The target is Cystatin-B from the ocean sunfish, Mola mola: MLCGGTSAFAEADEKIQKCDHVRAEAEEKAGKKFPEYTAKTYKKQIVAGKNYFIQVHVGGDEYVHLSVFEKLPCNGGEIKLTNIQVSKTQHEPIEYF

The starting design is an 84-residue minibinder: SMLMRAFNLGIRMLDILYNMAKELKKRPELGFSEKDLDAFIENFPEAKEIAEAAKTEQERRQTVKNMTSLITAFIEWVIKRLNQ

The two are predicted to dock like this:
């Protein structure tokens, strides 16, 4: 069975969707509005749901790292920002946290 | 080792539960939500792929915890439906 390139695009869309969903929470936890907000890279874990760890460009040389949890649909499907690391640079790779 | 036995068991359980979820999807009269089944059918192979990429003992320990969480969620979900 062939699996086309749409899987790769779906993964890119995943980080954008999850990242955008938690923007307000991220700004609240960072204590400021972000002049830019663009997901760059991410890592994923499968648990009872999905943990996403996303590198986001937020303006100039500043990046933030987000930890986002998505519940399984059977548990309500809620998507929640669980943690944020501020004042990152582009050269700090996304890691699990 | 105990860790490697738990790790290998977890991977086998993911395969077993994946097949069970697919069989349940073939039997809609059993009343399992198709949306929920689709989520499990997606997550089981993803979890297996991530687990098979684990290299260090620390990564494998975390992977066992992660697989256990997903496995437990599926089993509890099935039991809940059967008790309705």

The site on the target combines strand residues Lys44, Ile46 and Lys50 with two loops, one carrying Val47 and Ala48, the other Leu72, Pro73 and Cys74. It offers a largely hydrophobic surface edged with positive charge, which the binder meets with its second and third helices. Nothing here is measured in a lab: the structures and the outcomes alike are computed predictions.

The first design swaps the binder's Glu34 to Lys and Thr63 to Leu. Neither original residue keeps steady contact with the target. The pair is predicted to bind more tightly and becomes the current lead. The new side chains make no steady contact here either, so the interface does not explain the gain, though leucine does suit a helix better than threonine.

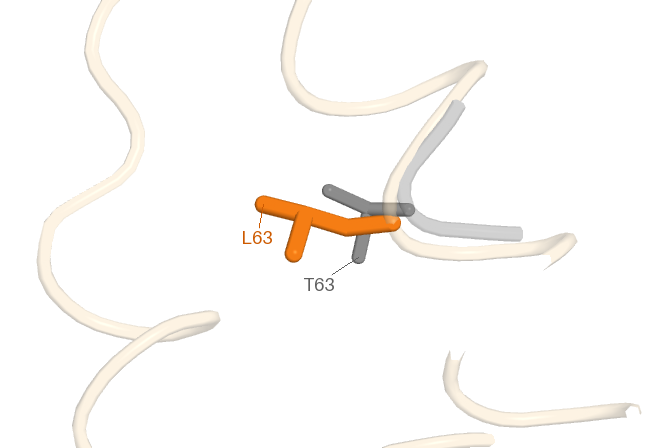
Thr63 to Leu, with the old side chain in gray and the new one in orange; target residues, blue in these close-ups, are too far away to appear. Throughout, dashed lines are the polar contacts of just the one model drawn; some don't hold up in repeat predictions, and the text doesn't count them.

Next, the binder's Phe44 goes to Tyr and Asn66 to Lys. Phe44 has no steady target contact, while Asn66 rests against the target's Val47. Predicted binding is far worse, and both swaps are dropped. No reliable bound arrangement emerges. A charge beside the valine may be costly, or the tyrosine hydroxyl may disturb the binder's own packing.

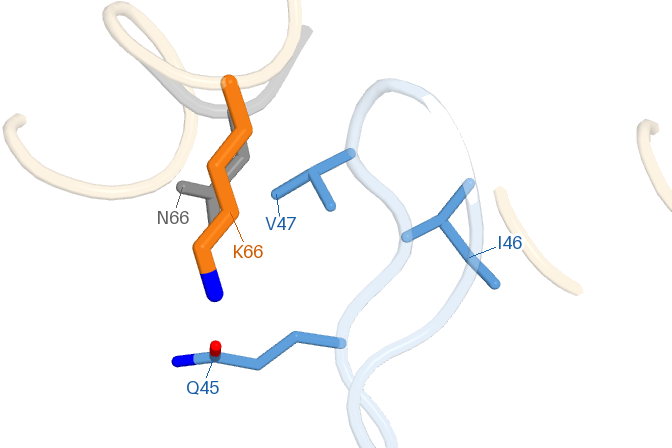
Asn66 to Lys, overlaid on the earlier pose, with target Gln45, Ile46 and Val47.

Another design changes Asn43, which sits on target Ile46, to Asp, and Trp77, which sits on target Cys74, to Tyr. It comes out ahead in the prediction and takes over as the current lead. Both contacts survive, and Asp43 adds a salt bridge to target Lys50, replacing those from the binder's Glu42 and Glu46. Binder Gln62 also meets target Gly4. A well-placed acid plausibly helps, although the tyrosine may share the credit.

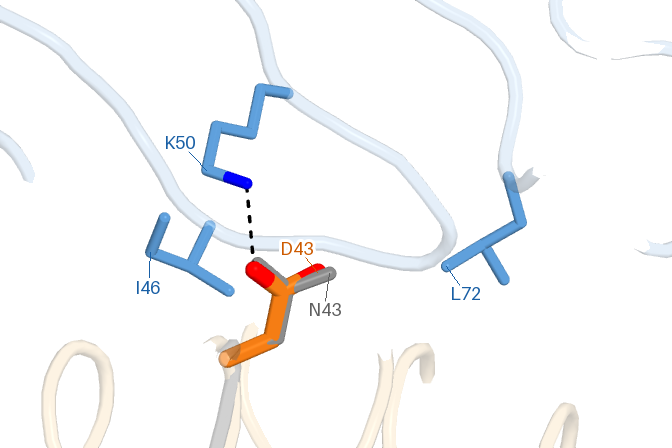
Asn43 to Asp, with the old binder overlaid on the new pose, near target Ile46, Lys50 and Leu72.

In the current lead, Ile50 touches the target's Ser7, and Glu59 has no steady partner. Swapping Ile50 to Val and Glu59 to Lys gives a design predicted to bind much more weakly, so neither stays. Its placement on the target is uncertain. Valine may be too short to fill the space, and the added positive charge may suit this lysine-bearing target poorly.

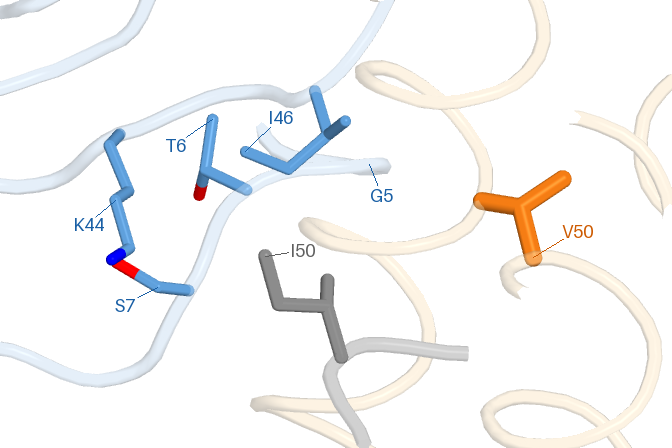
Ile50 to Val, overlaid on the earlier pose, with target Gly5, Thr6, Ser7, Lys44 and Ile46.

Binder residues Ala47 and Leu70 lie against target Ile46 and Val47, respectively. With Ala47 to Leu and Leu70 to Ser, the design falls far behind in the prediction and is set aside. There is no dependable pose to inspect, but serine would remove much of the hydrophobic cover over Val47, while leucine could crowd Ile46.

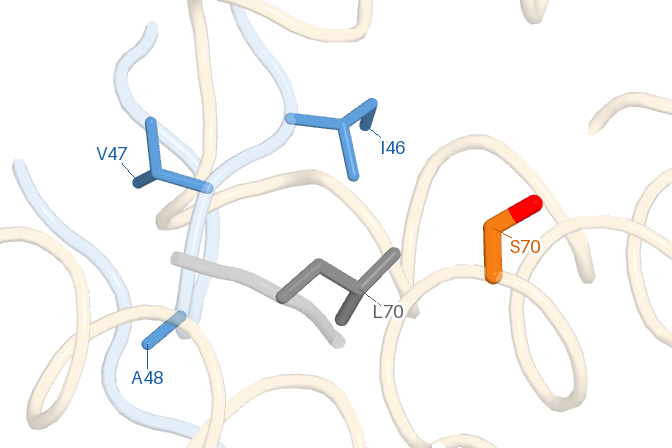
Leu70 to Ser, overlaid on the earlier pose, with target Ile46, Val47 and Ala48.

The next design pairs Ala47 to Thr, at the contact with target Ile46, with Ile50 to Arg, at the contact with target Ser7. It is predicted to bind far worse, and the current lead stands. Thr47 only grazes Ile46, and Arg50 hydrogen-bonds to the backbone of target Lys44. The binder's Gln62 and Leu63 lose their hold on target Gly4 and Gly5, and its Ser69 loses a hydrogen bond to the target's Ala48 backbone. One new bond seems poor compensation for this loosening.

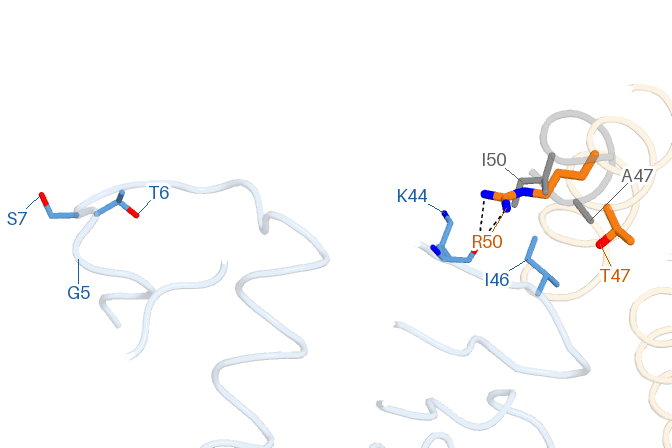
Ile50 to Arg and Ala47 to Thr, with target Gly5, Thr6, Ser7, Lys44 and Ile46.

On the third helix, Asn66 touches target Gln45 and Val47, and Ala73 touches target Ala48. Asn66 to Phe with Ala73 to Ser is predicted to bind much more weakly and goes no further. The binder finds no convincing position. Both lysine and phenylalanine outsize the asparagine, so space at 66 may be tight, though a polar serine against Ala48 could also hurt.

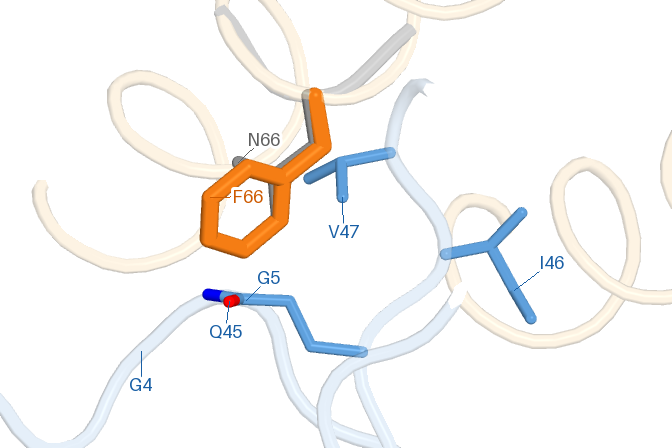
Asn66 to Phe, overlaid on the earlier pose, with target Gly4, Gly5, Gln45, Ile46 and Val47.

Now Gly10 goes to Arg and Glu46 to Asp. Gly10 sits in the binder's first helix with no steady target contact, and Glu46 forms salt bridges with target Lys15 and Lys44. The prediction is for tighter binding, making this the current lead. Asp46 keeps the Lys44 bridge and settles against target Ile46. Binder Ile50 reaches Ile46 too, and Gln58 hydrogen-bonds to the backbone of target Met1. The shorter acid may allow a closer fit, while Arg10, still without a target partner, may steady its helix.

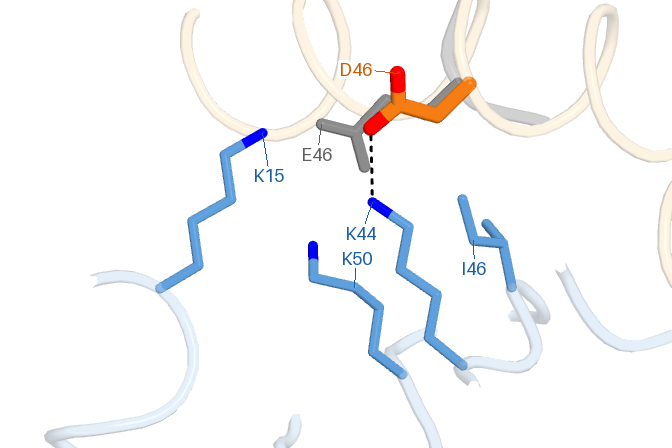
Glu46 to Asp, with target Lys15, Lys44, Ile46 and Lys50.

The binder's Asp36 lies against target Cys74 and hydrogen-bonds to its backbone, while Ile50 now spans target Thr6, Ser7 and Ile46. Asp36 to Leu with Ile50 to Val is predicted to bind far worse, and both are discarded. No trustworthy complex results. Leucine's side chain cannot make that hydrogen bond and valine offers less surface, so either could be responsible.

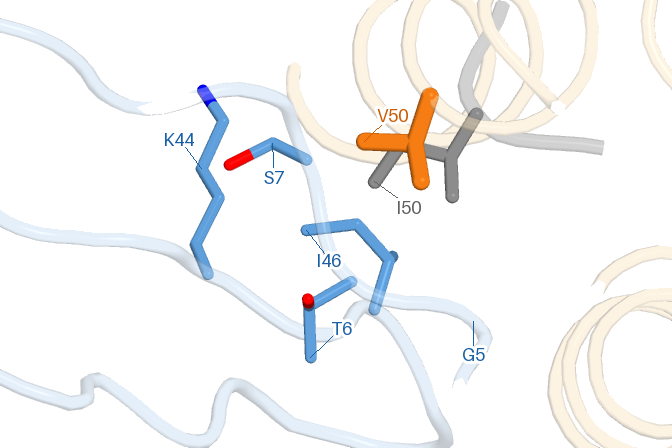
Ile50 to Val, with target Gly5, Thr6, Ser7, Lys44 and Ile46.

Then come Asp43 to Glu and Leu63 to Lys. Asp43 touches target Ile46 and pairs with target Lys50, and Leu63 rests on target Gly5. This design lands far behind in the prediction, leaving the current lead in place. Glu43 touches more of the target and hydrogen-bonds to its Gly49 backbone, but the Lys50 salt bridge passes to binder Glu42. Lys63 has no steady partner, and contacts with target Met1, Cys3 and Ser7 disappear. Losing the target's N-terminal segment probably outweighs the gains.

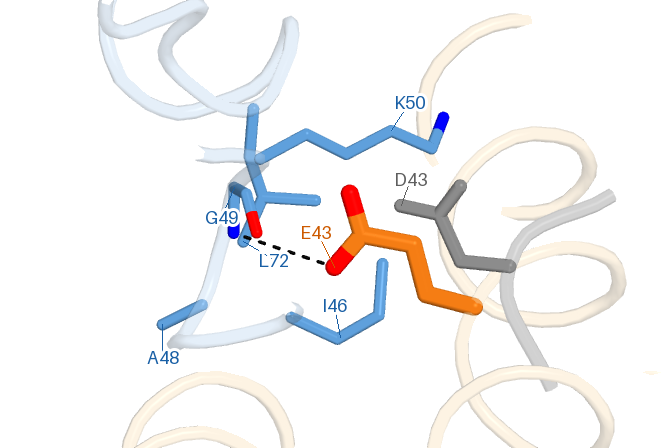
Asp43 to Glu, with target Ile46, Ala48, Gly49, Lys50 and Leu72.

Ala39 touches target Pro73, and Gln62 lies along target Cys3 and Gly4. Changing Ala39 to Arg and Gln62 to Phe is predicted to weaken binding, so neither is kept. Phe62 holds the same contacts. Arg39 gains a salt bridge to target Glu70 and a hydrogen bond to the target's Lys71 backbone, but brings its charge close to target Lys50. That repulsion may contribute, as may the loss of the Met1 hydrogen bond and of binder Ile50's contact with target Ile46.

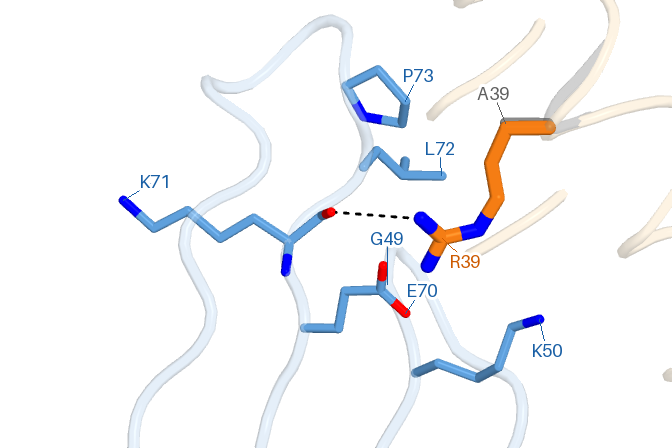
Ala39 to Arg, with target Gly49, Lys50, Glu70, Lys71, Leu72 and Pro73.

The following design takes Glu59, now against target Cys3, to Leu, and Leu63, against target Gly5, to Tyr. Binding is predicted to be much weaker, and the swaps are left behind. With no well-defined pose, the cause is unclear. Leucine may fit the flat glycine backbone better than the longer tyrosine or lysine, but the change at 59 could matter as much.

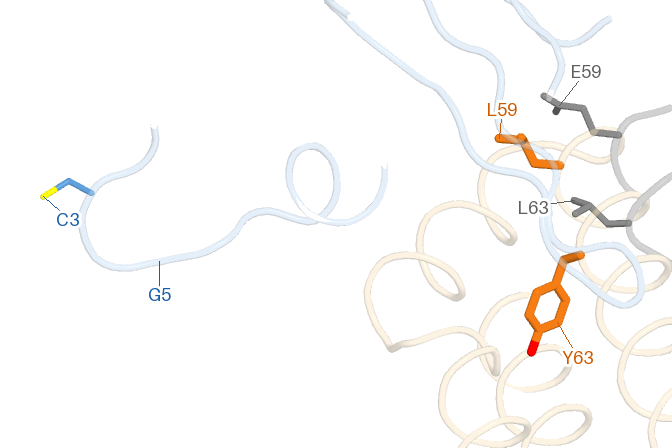
Glu59 to Leu and Leu63 to Tyr, with target Cys3 and Gly5.

Ile50 to Tyr and Gln62 to Leu alter the residues covering target Thr6, Ser7 and Ile46, and target Cys3 and Gly4, respectively. The result is predicted to bind worse and does not replace the current lead. Tyr50 keeps only Ile46, and Leu62 just brushes target Gln45. The Lys44 salt bridge and the Met1 hydrogen bond also go, suggesting that the new shapes unseat this side of the interface.

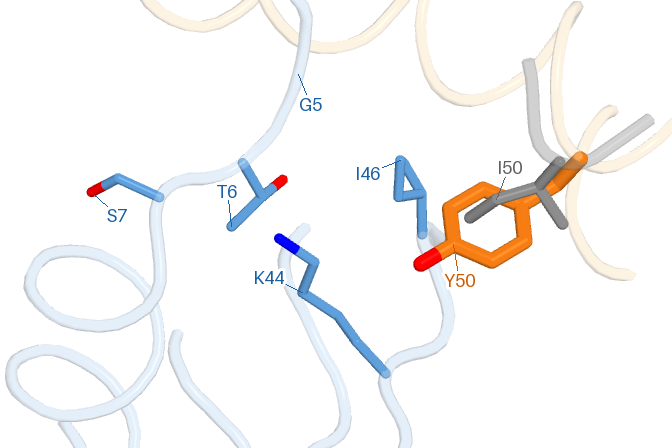
Ile50 to Tyr, with target Gly5, Thr6, Ser7, Lys44 and Ile46.

Another design combines Ala39 to Tyr, beside target Pro73, with Ile50 to Leu, over target Thr6, Ser7 and Ile46. It trails by a wide margin in the prediction and is dropped. Tyr39 hydrogen-bonds to target Lys50 and Glu70, while Leu50 keeps Ile46 but trades Thr6 and Ser7 for Ala8. Binder Gln58, Glu59 and Asn66 lose their links to target Met1, Cys3 and the Gly4 backbone. Leucine matches isoleucine in size, so branching may matter, or the large residue at 39 may shift the binder.

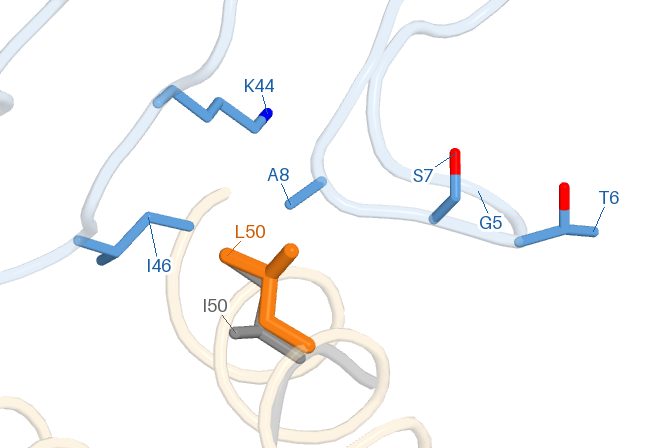
Ile50 to Leu, with target Gly5, Thr6, Ser7, Ala8, Lys44 and Ile46.

Ile50 to Met changes that same contact, this time with Ser69 to Ala. Ser69 touches target Val47 and hydrogen-bonds to the target's Ala48 backbone. The pair is predicted to bind more weakly, so the current lead stays. Met50 lies on target Lys44 and Ile46, leaving Thr6 and Ser7, and Ala69 keeps Val47 but has no hydroxyl for the bond. Hydrogen bonds to target Met1 and Gly4 vanish too. Both swaps plausibly cost something.

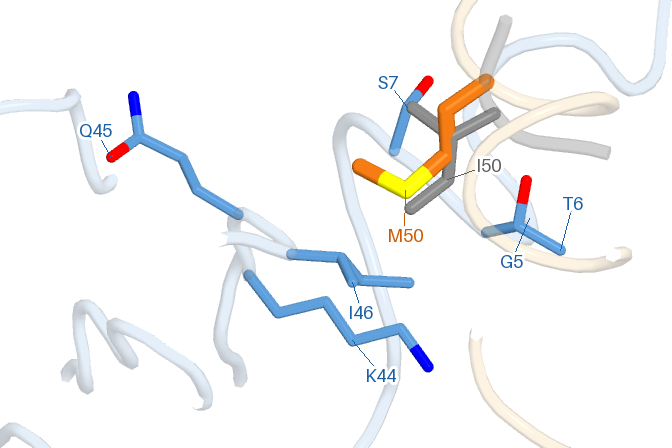
Ile50 to Met, with target Gly5, Thr6, Ser7, Lys44, Gln45 and Ile46.

The binder's Ala47 and Ala73 sit against target Ile46 and Ala48. Ala47 to Leu with Ala73 to Ile comes out behind in the prediction, and the alanines remain. Both contacts persist and Ile73 adds target Leu72, but the hydrogen bonds to target Met1 and Gly4 are lost. The extra bulk may nudge the helices out of position. Since Leu47 allows a bound pose here, Leu70 to Ser looks the likelier cause of the earlier, larger drop.

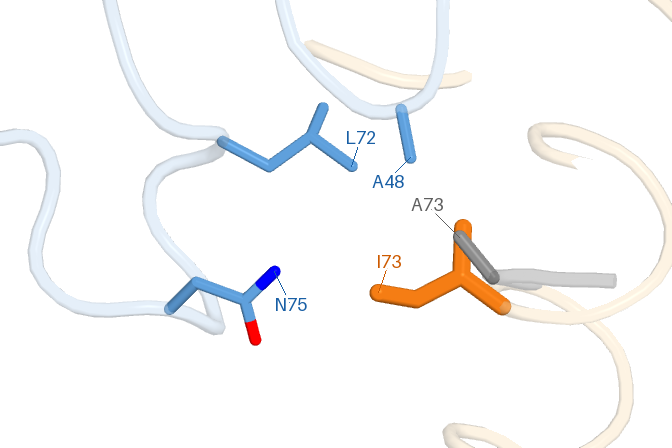
Ala73 to Ile, with target Ala48, Leu72 and Asn75.

Phe40 lies against target Leu72 and Cys74, and Ser69 against target Val47, with its hydrogen bond to Ala48. Swapping Phe40 to Val and Ser69 to Thr is predicted to bind far worse, and neither is adopted. Val40 makes no steady contact, Thr69 keeps the bond but leaves Val47, and binder Asp43 slips off target Ile46. Removing the aromatic ring probably leaves a gap, though threonine may add to the loss.

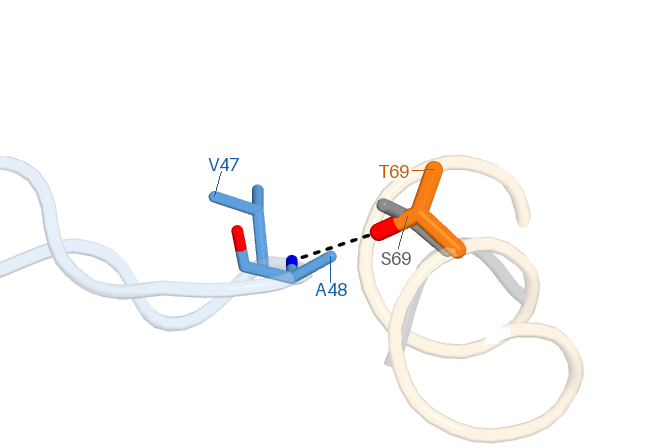
Ser69 to Thr, with target Val47 and Ala48.

The best design overall carries Gly10 to Arg, Glu34 to Lys, Asn43 to Asp, Glu46 to Asp, Thr63 to Leu and Trp77 to Tyr. It is predicted to bind far more tightly than the start, with a confidently modelled interface: SMLMRAFNLRIRMLDILYNMAKELKKRPELGFSKKDLDAFIEDFPDAKEIAEAAKTEQERRQLVKNMTSLITAFIEYVIKRLNQ

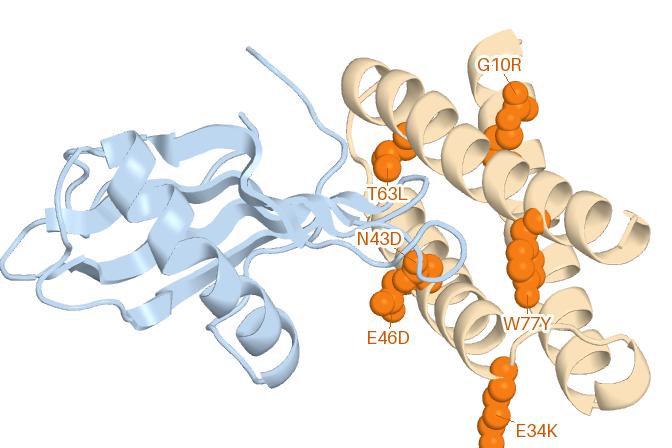
The final complex, with the target in pale blue, the binder in pale orange and the side chains that differ from the start as orange spheres.

Because the swaps come in pairs, the preference at any one position is an inference. At the center, the predictions favor close hydrophobic packing: binder Ala47 on target Ile46, Leu70 on Val47, Ala73 on Ala48, and Ile50 spanning Thr6, Ser7 and Ile46. Every design that replaces Ile50 falls behind. They also favor short acids at binder positions 43 and 46, facing target Lys50 and Lys44.

On one flank, the favored binder meets the target's Leu72 to Cys74 loop with a small Ala39, aromatic Phe40 and Tyr77, and a hydrogen bond from Asp36. On the other, its Gln58, Glu59, Gln62 and Leu63 hold the target's N-terminal segment. Between them, compact polar Asn66 and Ser69 bond to the target backbone at Gly4 and Ala48. The predictions argue against adding bulk at binder positions 39, 47 or 66, shrinking Phe40 or Leu70, placing positive charge near the target's lysines, or gaining local contacts at the expense of its N-terminal segment.